The target was a MafI family immunity protein from Bacillales.

Target sequence: MNLNILLKEIVRNITNLPLKDEKDILEFIEHEEWGLALETICSVIEQEDITIDKDIFSKIEEAGIYMEMDKSLWEGISKQIR

Starting antibody Fv, numbered sequentially along each chain: VH: QITLKESGPTLVKPTQTLTLTCTVSGFSLTDGNVHWIRQPPGKALEWLGVILSNDTKYYNAAFMSRLTITKDNSKNQVVLTMNNMDPVDTATYYCARILPGKQSFAYWGQGTLVTVSS VL: DIQMTQSPSSLSASVGDRVTITCKASQDISRSLAWYQQKPGKAPKLLIYDASKLQTGVPDRFSGSGYGTDFTFTISSLQPEDIATYFCQQEFDLPPTFGQGTKLEIK

Backbone model:
């Protein structure tokens, strides 16, 4: 597991991610702020009503579980899976 | 408080299978992960593997052919099984947990020394 | 796998001395480095993560710095209770890998 690779792959595959948010998330990943990166990914998906596919949600969940982050971070966006 | 404690045999003969149990408290195995790390006498720590809260497992490639990690959520136990033990596997075995959002180990069991000898 | 090399392997110092230990990674790991203290017969204790961030409850005489491949751990004024072996660990990629340790003794 390489969190830089996993998180960058998640970001690249989110359709309609605002450019400013993408830039901020990639900067977090570049500085190994992986927790902040994932928190921001989940927050933006929810706030912008972005639809994600099942594969992207599975990767978000994998990253969150692997880092032992609170499940509530990504459970709220499960409704936004196409 | 979060605690982890290793238990199992202290002496194993070559070719035998080692079984160690990590008993946890202060968190649920449905919400937290458990890593296994060993330390041969006088040598660096070696990461063996992890079992995630959702039963996903990652193993160090150097050990994966003879290593199995399982758990029982209701008993708060994580079990390490290592087949075909050899004297070079003599080490102190730890279970550990990461600092959330990082990959450094903030919580460690006290460790248990396993000696592999005839 | 990413190799972690520490230096020195052992050192002796007096109470009040400034102590410096280095760790070198075989590839760029950015700031993804942790430092541990391990006393004889005890489990490692996390002191520093992300190269320079102190874990909760760790005295501020302990510090870390570095980026990329070269990292430094410092004890600003050595105390008697600091007798231990100190390890670095890369947090960057699986498998996490550890330095061989630096044994610190008090004169």
């Amino acid at each position: 597991m390489n969190l830089n690779i996993l998180l960058k792959e998640i970001v690249r595959n989110i359709t309609n991610l605002p450019l400013k948010d993408e830039k901020d998330i990639l900067e977090f990943i570049e500085h190994e702020e992986w927790g902040l990166a994932l928190e921001t990914i989940c927050s933006v998906i929810e706030q912008e009503d972005i639809t994600i596919d099942k594969d992207i949600f599975s990767k978000i969940e994998e990253a969150g579980i692997y880092m032992e982050m609170d499940k509530s971070l990504w459970e709220g966006i499960s409704k936004q899976i196409r | 408080q979060i605690t982890l404690k290793e238990s199992g045999p202290t002496l194993v003969k070559p070719t035998q299978t080692l079984t160690l149990t990590c008993t946890v408290s202060g968190f649920s195995l449905t919400d937290g992960n458990v890593h296994w790390i060993r330390q041969p006498p006088g040598k660096a720590l070696e990461w063996l593997g992890v079992i995630l809260s959702n039963d996903t497992k990652y193993y160090n490639a150097a050990f994966m052919s003879r290593l199995t990690i399982t758990k029982d959520n209701s008993k708060n136990q994580v079990v390490l099984t290592m087949n075909n033990m050899d004297p070079v596997d003599t080490a102190t075995y730890y279970c550990a947990r990461i600092l959330p959002g990082k990959q450094s180990f903030a919580y460690w069991g006290q460790g248990t020394l396993v000696t592999v000898s005839s | 796998d990413i190799q972690m090399t520490q230096s020195p392997s052992s050192l002796s110092a007096s109470v009040g001395d400034r102590v410096t230990i280095t760790c070198k990674a075989s590839q760029d790991i950015s700031r993804s480095l942790a430092w541990y203290q391990q006393k004889p017969g005890k489990a490692p204790k996390l002191l520093i993560y992300d190269a320079s961030k102190l874990q909760t409850g760790v005295p501020d005489r302990f510090s870390g710095s570095g980026y990329g491949t070269d990292f430094t751990f410092t004890i600003s004024s050595l105390q008697p209770e600091d007798i231990a072996t100190y390890f670095c660990q890369q947090e960057f990629d699986l498998p996490p890998t550890f330095g061989q340790g630096t044994k610190l003794e008090i004169k």

All structures and binding outcomes described here were computed rather than measured.

The first mutant changed Q to V at position 103 of VH, where glutamine lay against target L3, W34 and Y66 and hydrogen-bonded to Y66. Predicted binding stayed about level, and the starting design was retained. Valine still touched W34 and Y66, suggesting that nonpolar packing could stand in for the hydrogen bond.

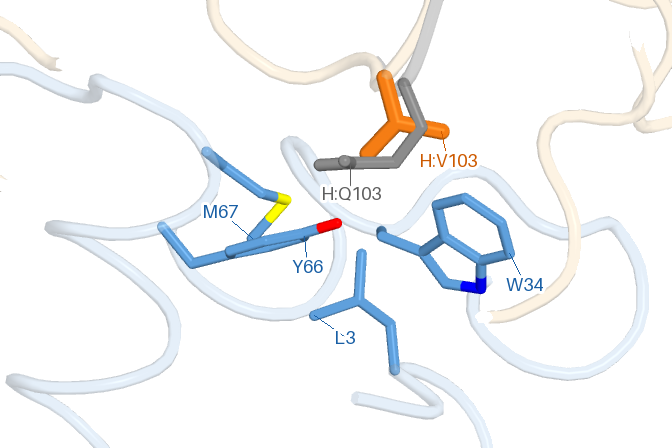
VH Q to V at position 103, with the old side chain gray, the new one orange and target L3, W34, Y66 and M67 blue. Only one of the repeated predictions is pictured each time, with dashes for its possible hydrogen bonds; the text counts only contacts that most of the models share.

A double mutant in VH combined I to E at position 98 with K to R at position 102. The isoleucine had rested on target M67 and E68, and the lysine had formed a salt bridge with target E33. Modelled binding was far below that of the best design so far. The complex could not be placed reliably. Repulsion between the new glutamate and target E68 was plausible, but neither substitution was tested alone.

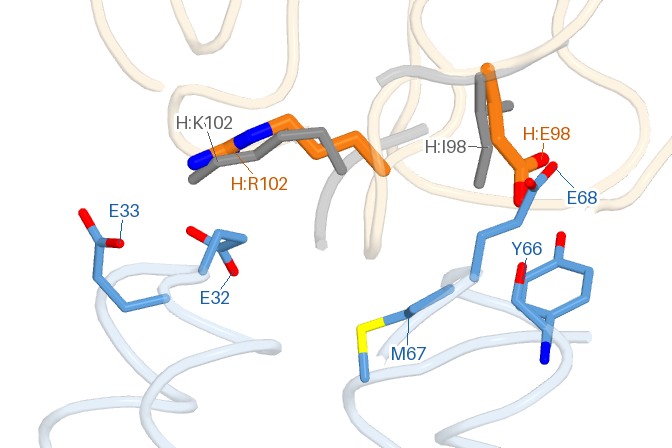
VH I to E at position 98 and K to R at position 102, overlaid on the earlier pose near target E33, M67 and E68.

Substituting N to H at position 33 of VH altered a residue that hydrogen-bonded to the target I65 backbone and, through its own backbone, to target E68. This was predicted to lower binding. Histidine kept these bonds and reached target Y66, but hydrogen bonds to target E62 and M1 were lost elsewhere, as though the ring had displaced the binder.

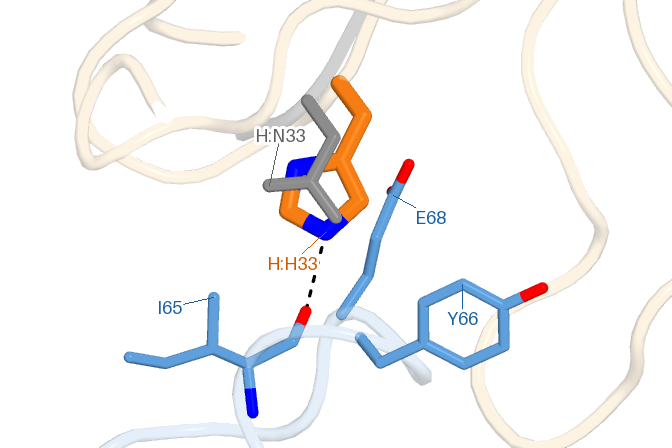
VH N to H at position 33, with target I65, Y66 and E68.

The glutamine contacting target L3, W34 and Y66 was next changed from Q to Y at position 103 of VH. In the model, this mutant looked like a worse binder than the best design so far. Tyrosine touched only Y66, and VL L94 lost its backbone bond to target M1. Since valine was tolerated, the ring was probably too large.

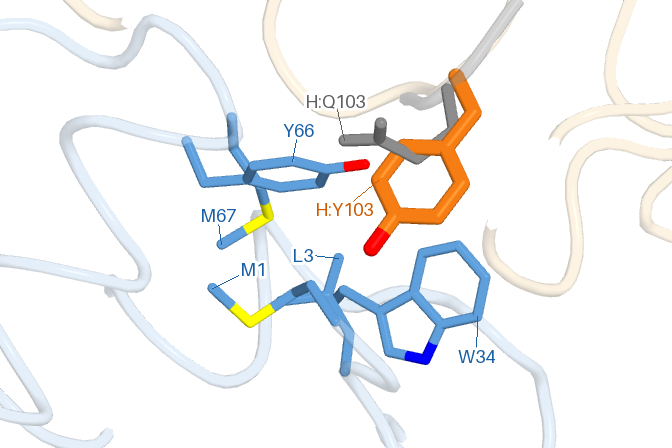
VH Q to Y at position 103, with target L3, W34 and Y66.

In VL, R to E at position 31 reversed the charge of a residue that grazed target H31 and E32. Predicted binding held roughly steady. Glutamate made a backbone hydrogen bond to target E32 but brought like charges together, effects that may have offset each other.

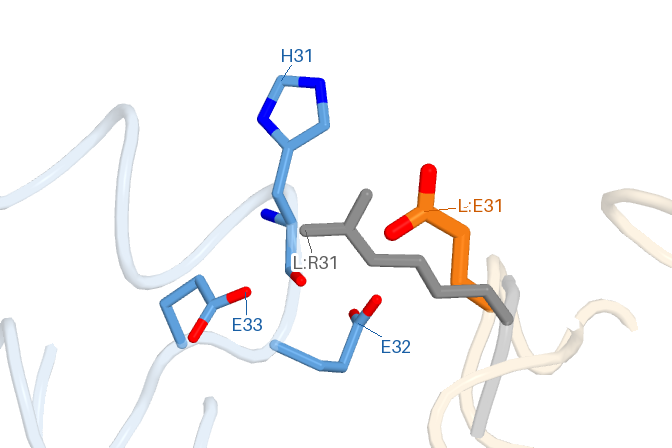
VL R to E at position 31, with target H31, E32 and E33.

The substitution E to D at position 91 of VL shortened a side chain in marginal contact with target W34. Computed binding was about flat against the best design so far. Aspartate settled against W34, while gains and losses elsewhere appeared to balance.

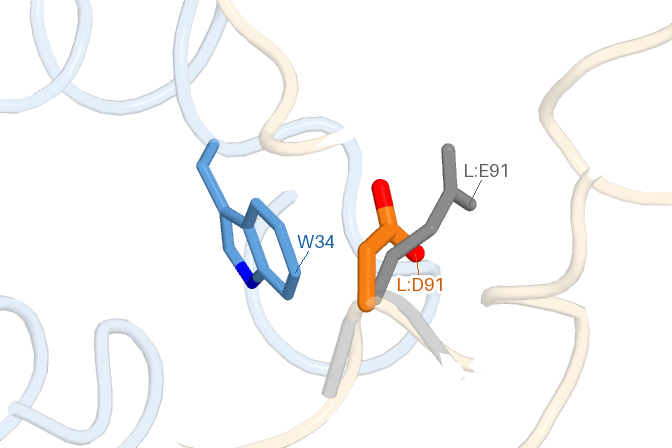
VL E to D at position 91, with target W34.

Another mutant changed N to F at position 54 of VH, where asparagine leaned on target I65. Introducing the ring lowered expected binding. Phenylalanine still met I65, but contacts with target Y66, N2 and M1 were lost elsewhere, possibly because its bulk shifted the pose.

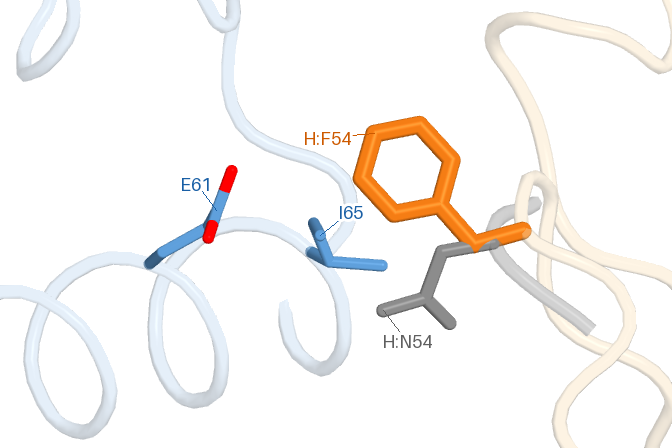
VH N to F at position 54, with target E61 and I65.

In VH, Y to D at position 58 was paired with P to N at position 100. The tyrosine had covered target M1 and hydrogen-bonded to E62, whereas the proline only skimmed target M67 and E68. The mutant was modelled as a weaker binder than the best design so far. Aspartate bonded instead to target Y66, which VH Q103 released, and asparagine bonded to the target E68 backbone. Losing the tyrosine's contacts may have mattered, though the two effects could not be separated.

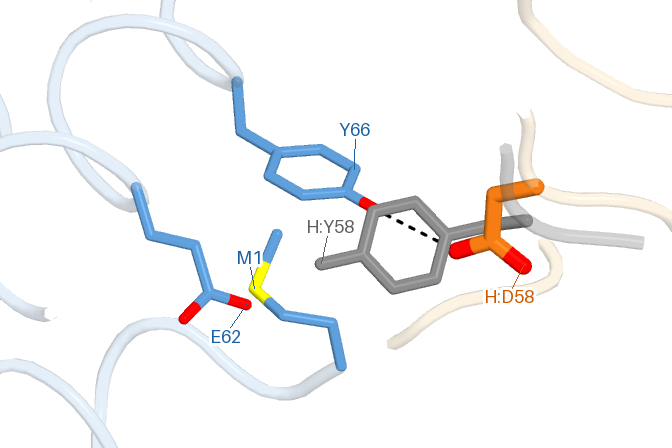
VH Y to D at position 58, with target M1, E62 and Y66.

The substitution G to V at position 101 of VH added a side chain where glycine shared a backbone hydrogen bond with target M67. Predicted binding rose, and this became the best design so far. Valine preserved the bond and packed against target G35, probably filling unused space, although VL K53 lost its salt bridge to target E33.

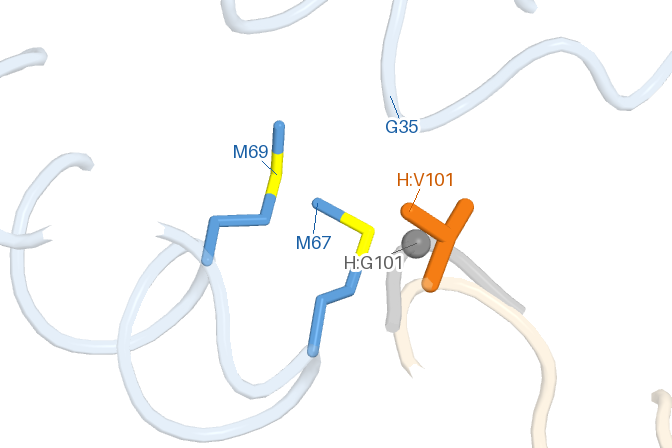
VH G to V at position 101, with target G35, M67 and M69.

On that background, L to F at position 52 of VH enlarged a residue seated on target I65 and Y66. Computed binding was down relative to the best design so far. Phenylalanine touched the same residues, so the contacts did not explain the decline.

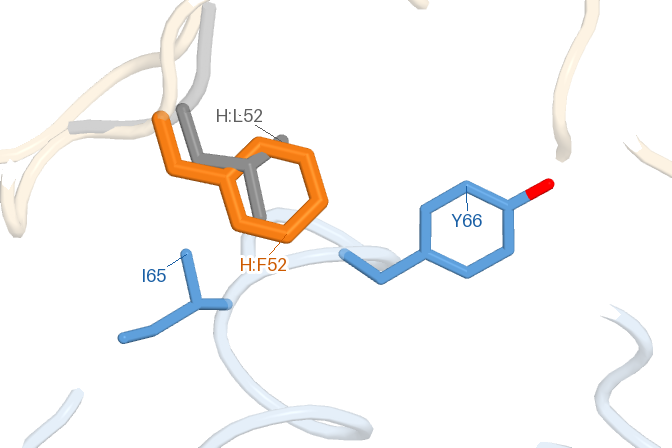
VH L to F at position 52, with target I65 and Y66.

The same leucine over target I65 and Y66 was then changed from L to W at position 52 of VH. Tryptophan was predicted to reduce binding sharply, and no dependable pose emerged. Together with the phenylalanine result, this suggested a space too confined for aromatic rings.

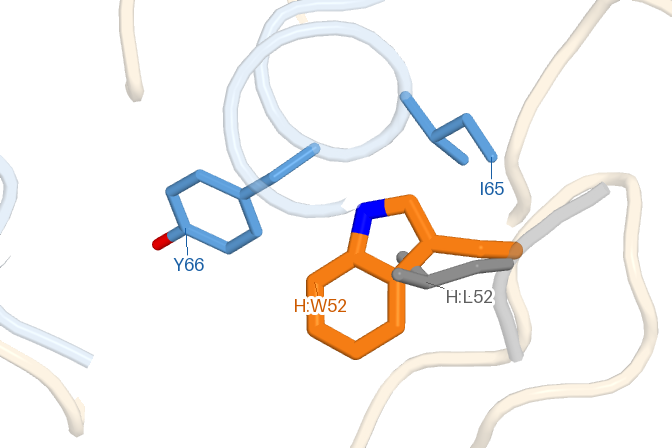
VH L to W at position 52, overlaid on the earlier pose near target I65 and Y66.

In VL, R to K at position 31 replaced an arginine that by now bonded to the target H31 backbone and formed a salt bridge with target E33. The modelled mutant looked neither better nor worse than the best design so far. Lysine reproduced both interactions and also touched target E32, apparently serving as an equivalent.

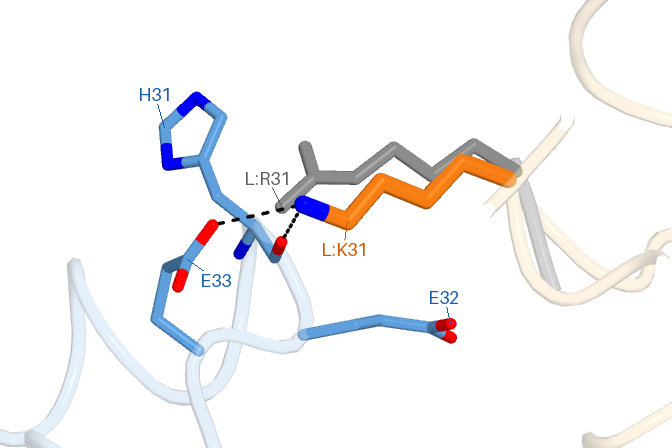
VL R to K at position 31, with target H31, E32 and E33.

The substitution L to Y at position 94 of VL affected a leucine that lay against target M1 and Y66 and shared a backbone bond with M1. Predicted binding fell. Tyrosine kept only the packing against M1, and VH Q103 lost its bond to Y66, implying a poor fit for the ring.

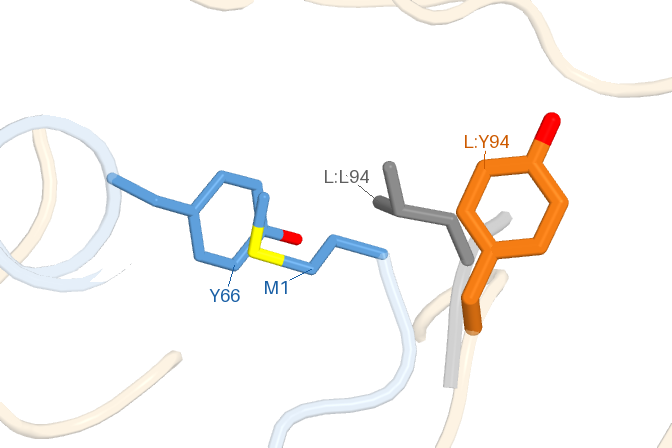
VL L to Y at position 94, with target M1 and Y66.

In VH, T to E at position 30 changed a residue whose backbone hydrogen-bonded to target K71. Expected binding was about even with the best design so far. Glutamate scarcely reached K71 and formed no salt bridge, which probably left the added charge with little to contribute.

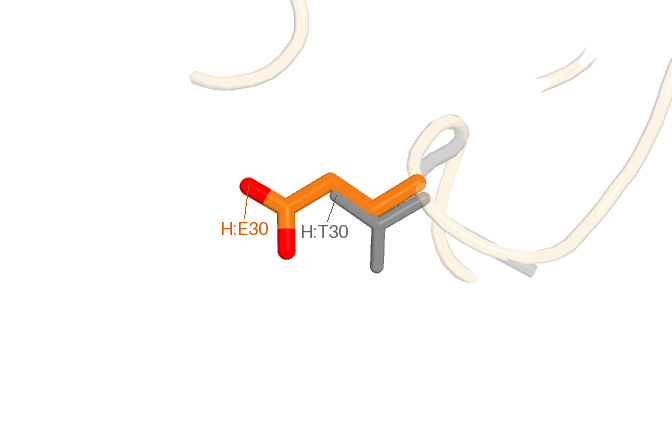
VH T to E at position 30, with no target residue near enough to be drawn.

The substitution S to G at position 30 of VL removed a side chain resting on target E32. This raised predicted binding and was carried forward. Glycine hardly touched E32, and VL S32 lost its hydrogen bond to that residue. The contacts did not account for the gain, though greater loop freedom might have helped.

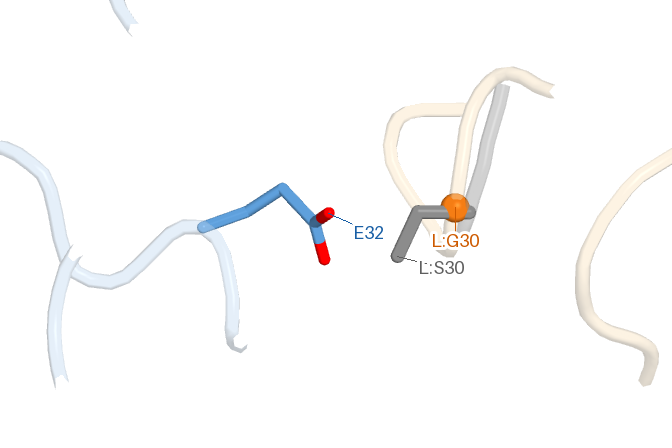
VL S to G at position 30, with target E32.

Next came P to K at position 100 of VH, where proline only brushed target M67 and E68. The mutant looked comparable in predicted binding to the best design so far. Lysine remained just as peripheral, apparently gaining nothing from the charge on E68.

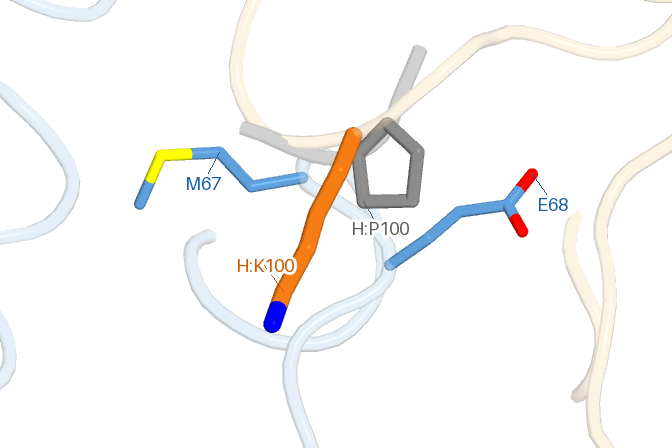
VH P to K at position 100, with target M67 and E68.

One mutant joined Q to V at position 103 of VH with E to V at position 91 of VL. The glutamine had packed against and hydrogen-bonded to target Y66, while the glutamate lay at the edge of target W34. Computed binding was up on the best design so far, and both substitutions were kept. VH V103 contacted target Y66 and M67, VL V91 stayed marginal, and VH K102 regained its salt bridge to target E33. Removing an acid near an acidic surface may have helped. However, the VH substitution had been neutral on a different background and the VL one was never tested alone, so neither could be given the credit.

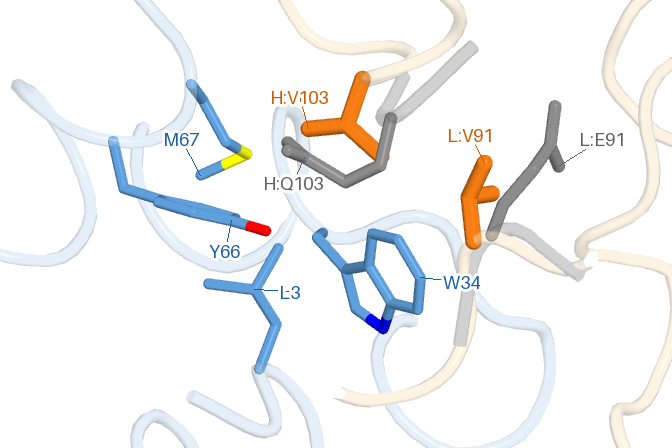
VH Q to V at position 103 and VL E to V at position 91, with target W34, Y66 and M67.

In VL, S to Y at position 32 enlarged a residue that only just reached target E32 and W34. Introducing it was predicted to weaken binding greatly. Tyrosine packed against both and bonded to the E32 backbone, but VH V101 left target M69 and VH K102 lost its salt bridge. The ring seemed to gain its contacts at the expense of CDR-H3.

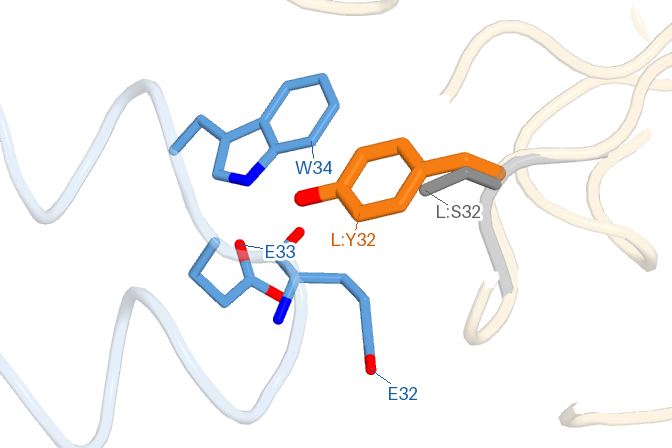
VL S to Y at position 32, with target E32, E33 and W34.

The best design overall carried G to V at position 101 and Q to V at position 103 of VH, with S to G at position 30 and E to V at position 91 of VL. Its interface was modelled with confidence, and its predicted binding far exceeded that of the start.

Final sequences: VH: QITLKESGPTLVKPTQTLTLTCTVSGFSLTDGNVHWIRQPPGKALEWLGVILSNDTKYYNAAFMSRLTITKDNSKNQVVLTMNNMDPVDTATYYCARILPVKVSFAYWGQGTLVTVSS VL: DIQMTQSPSSLSASVGDRVTITCKASQDIGRSLAWYQQKPGKAPKLLIYDASKLQTGVPDRFSGSGYGTDFTFTISSLQPEDIATYFCQQVFDLPPTFGQGTKLEIK

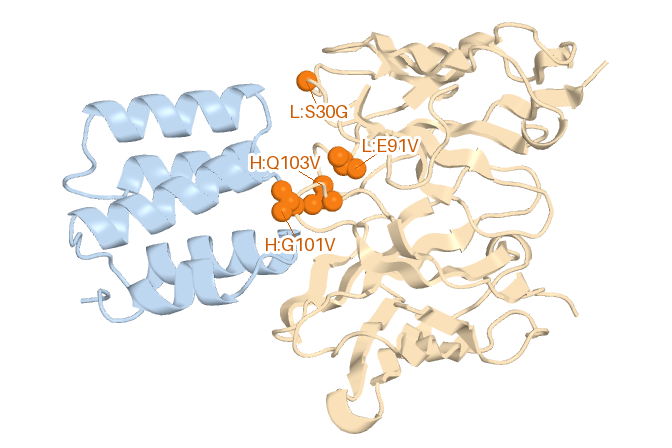
The final complex, with the target pale blue, the binder pale orange and the substituted side chains as orange spheres.

Overall, the predictions favored a close fit along target I65 to M69, using aliphatic side chains at VH L52, I98, V101 and V103 and compact polar ones at VH N33 and N54. Complementary charges surrounded this core: VH R97 met target E68, VH K102 and VL R31 met target E33, and VH D31 met target K71. VH Y58 and VL L94 held the target's N-terminus, while glycine was preferred to serine at VL position 30. The predictions disfavored larger, ring-bearing side chains at VH positions 33, 52, 54 and 103 and VL positions 32 and 94, as well as the double mutants that put acids at VH position 58 or 98. They favored modest nonpolar substitutions in CDR-H3 that preserved the backbone hydrogen bonds to target M67 and M1.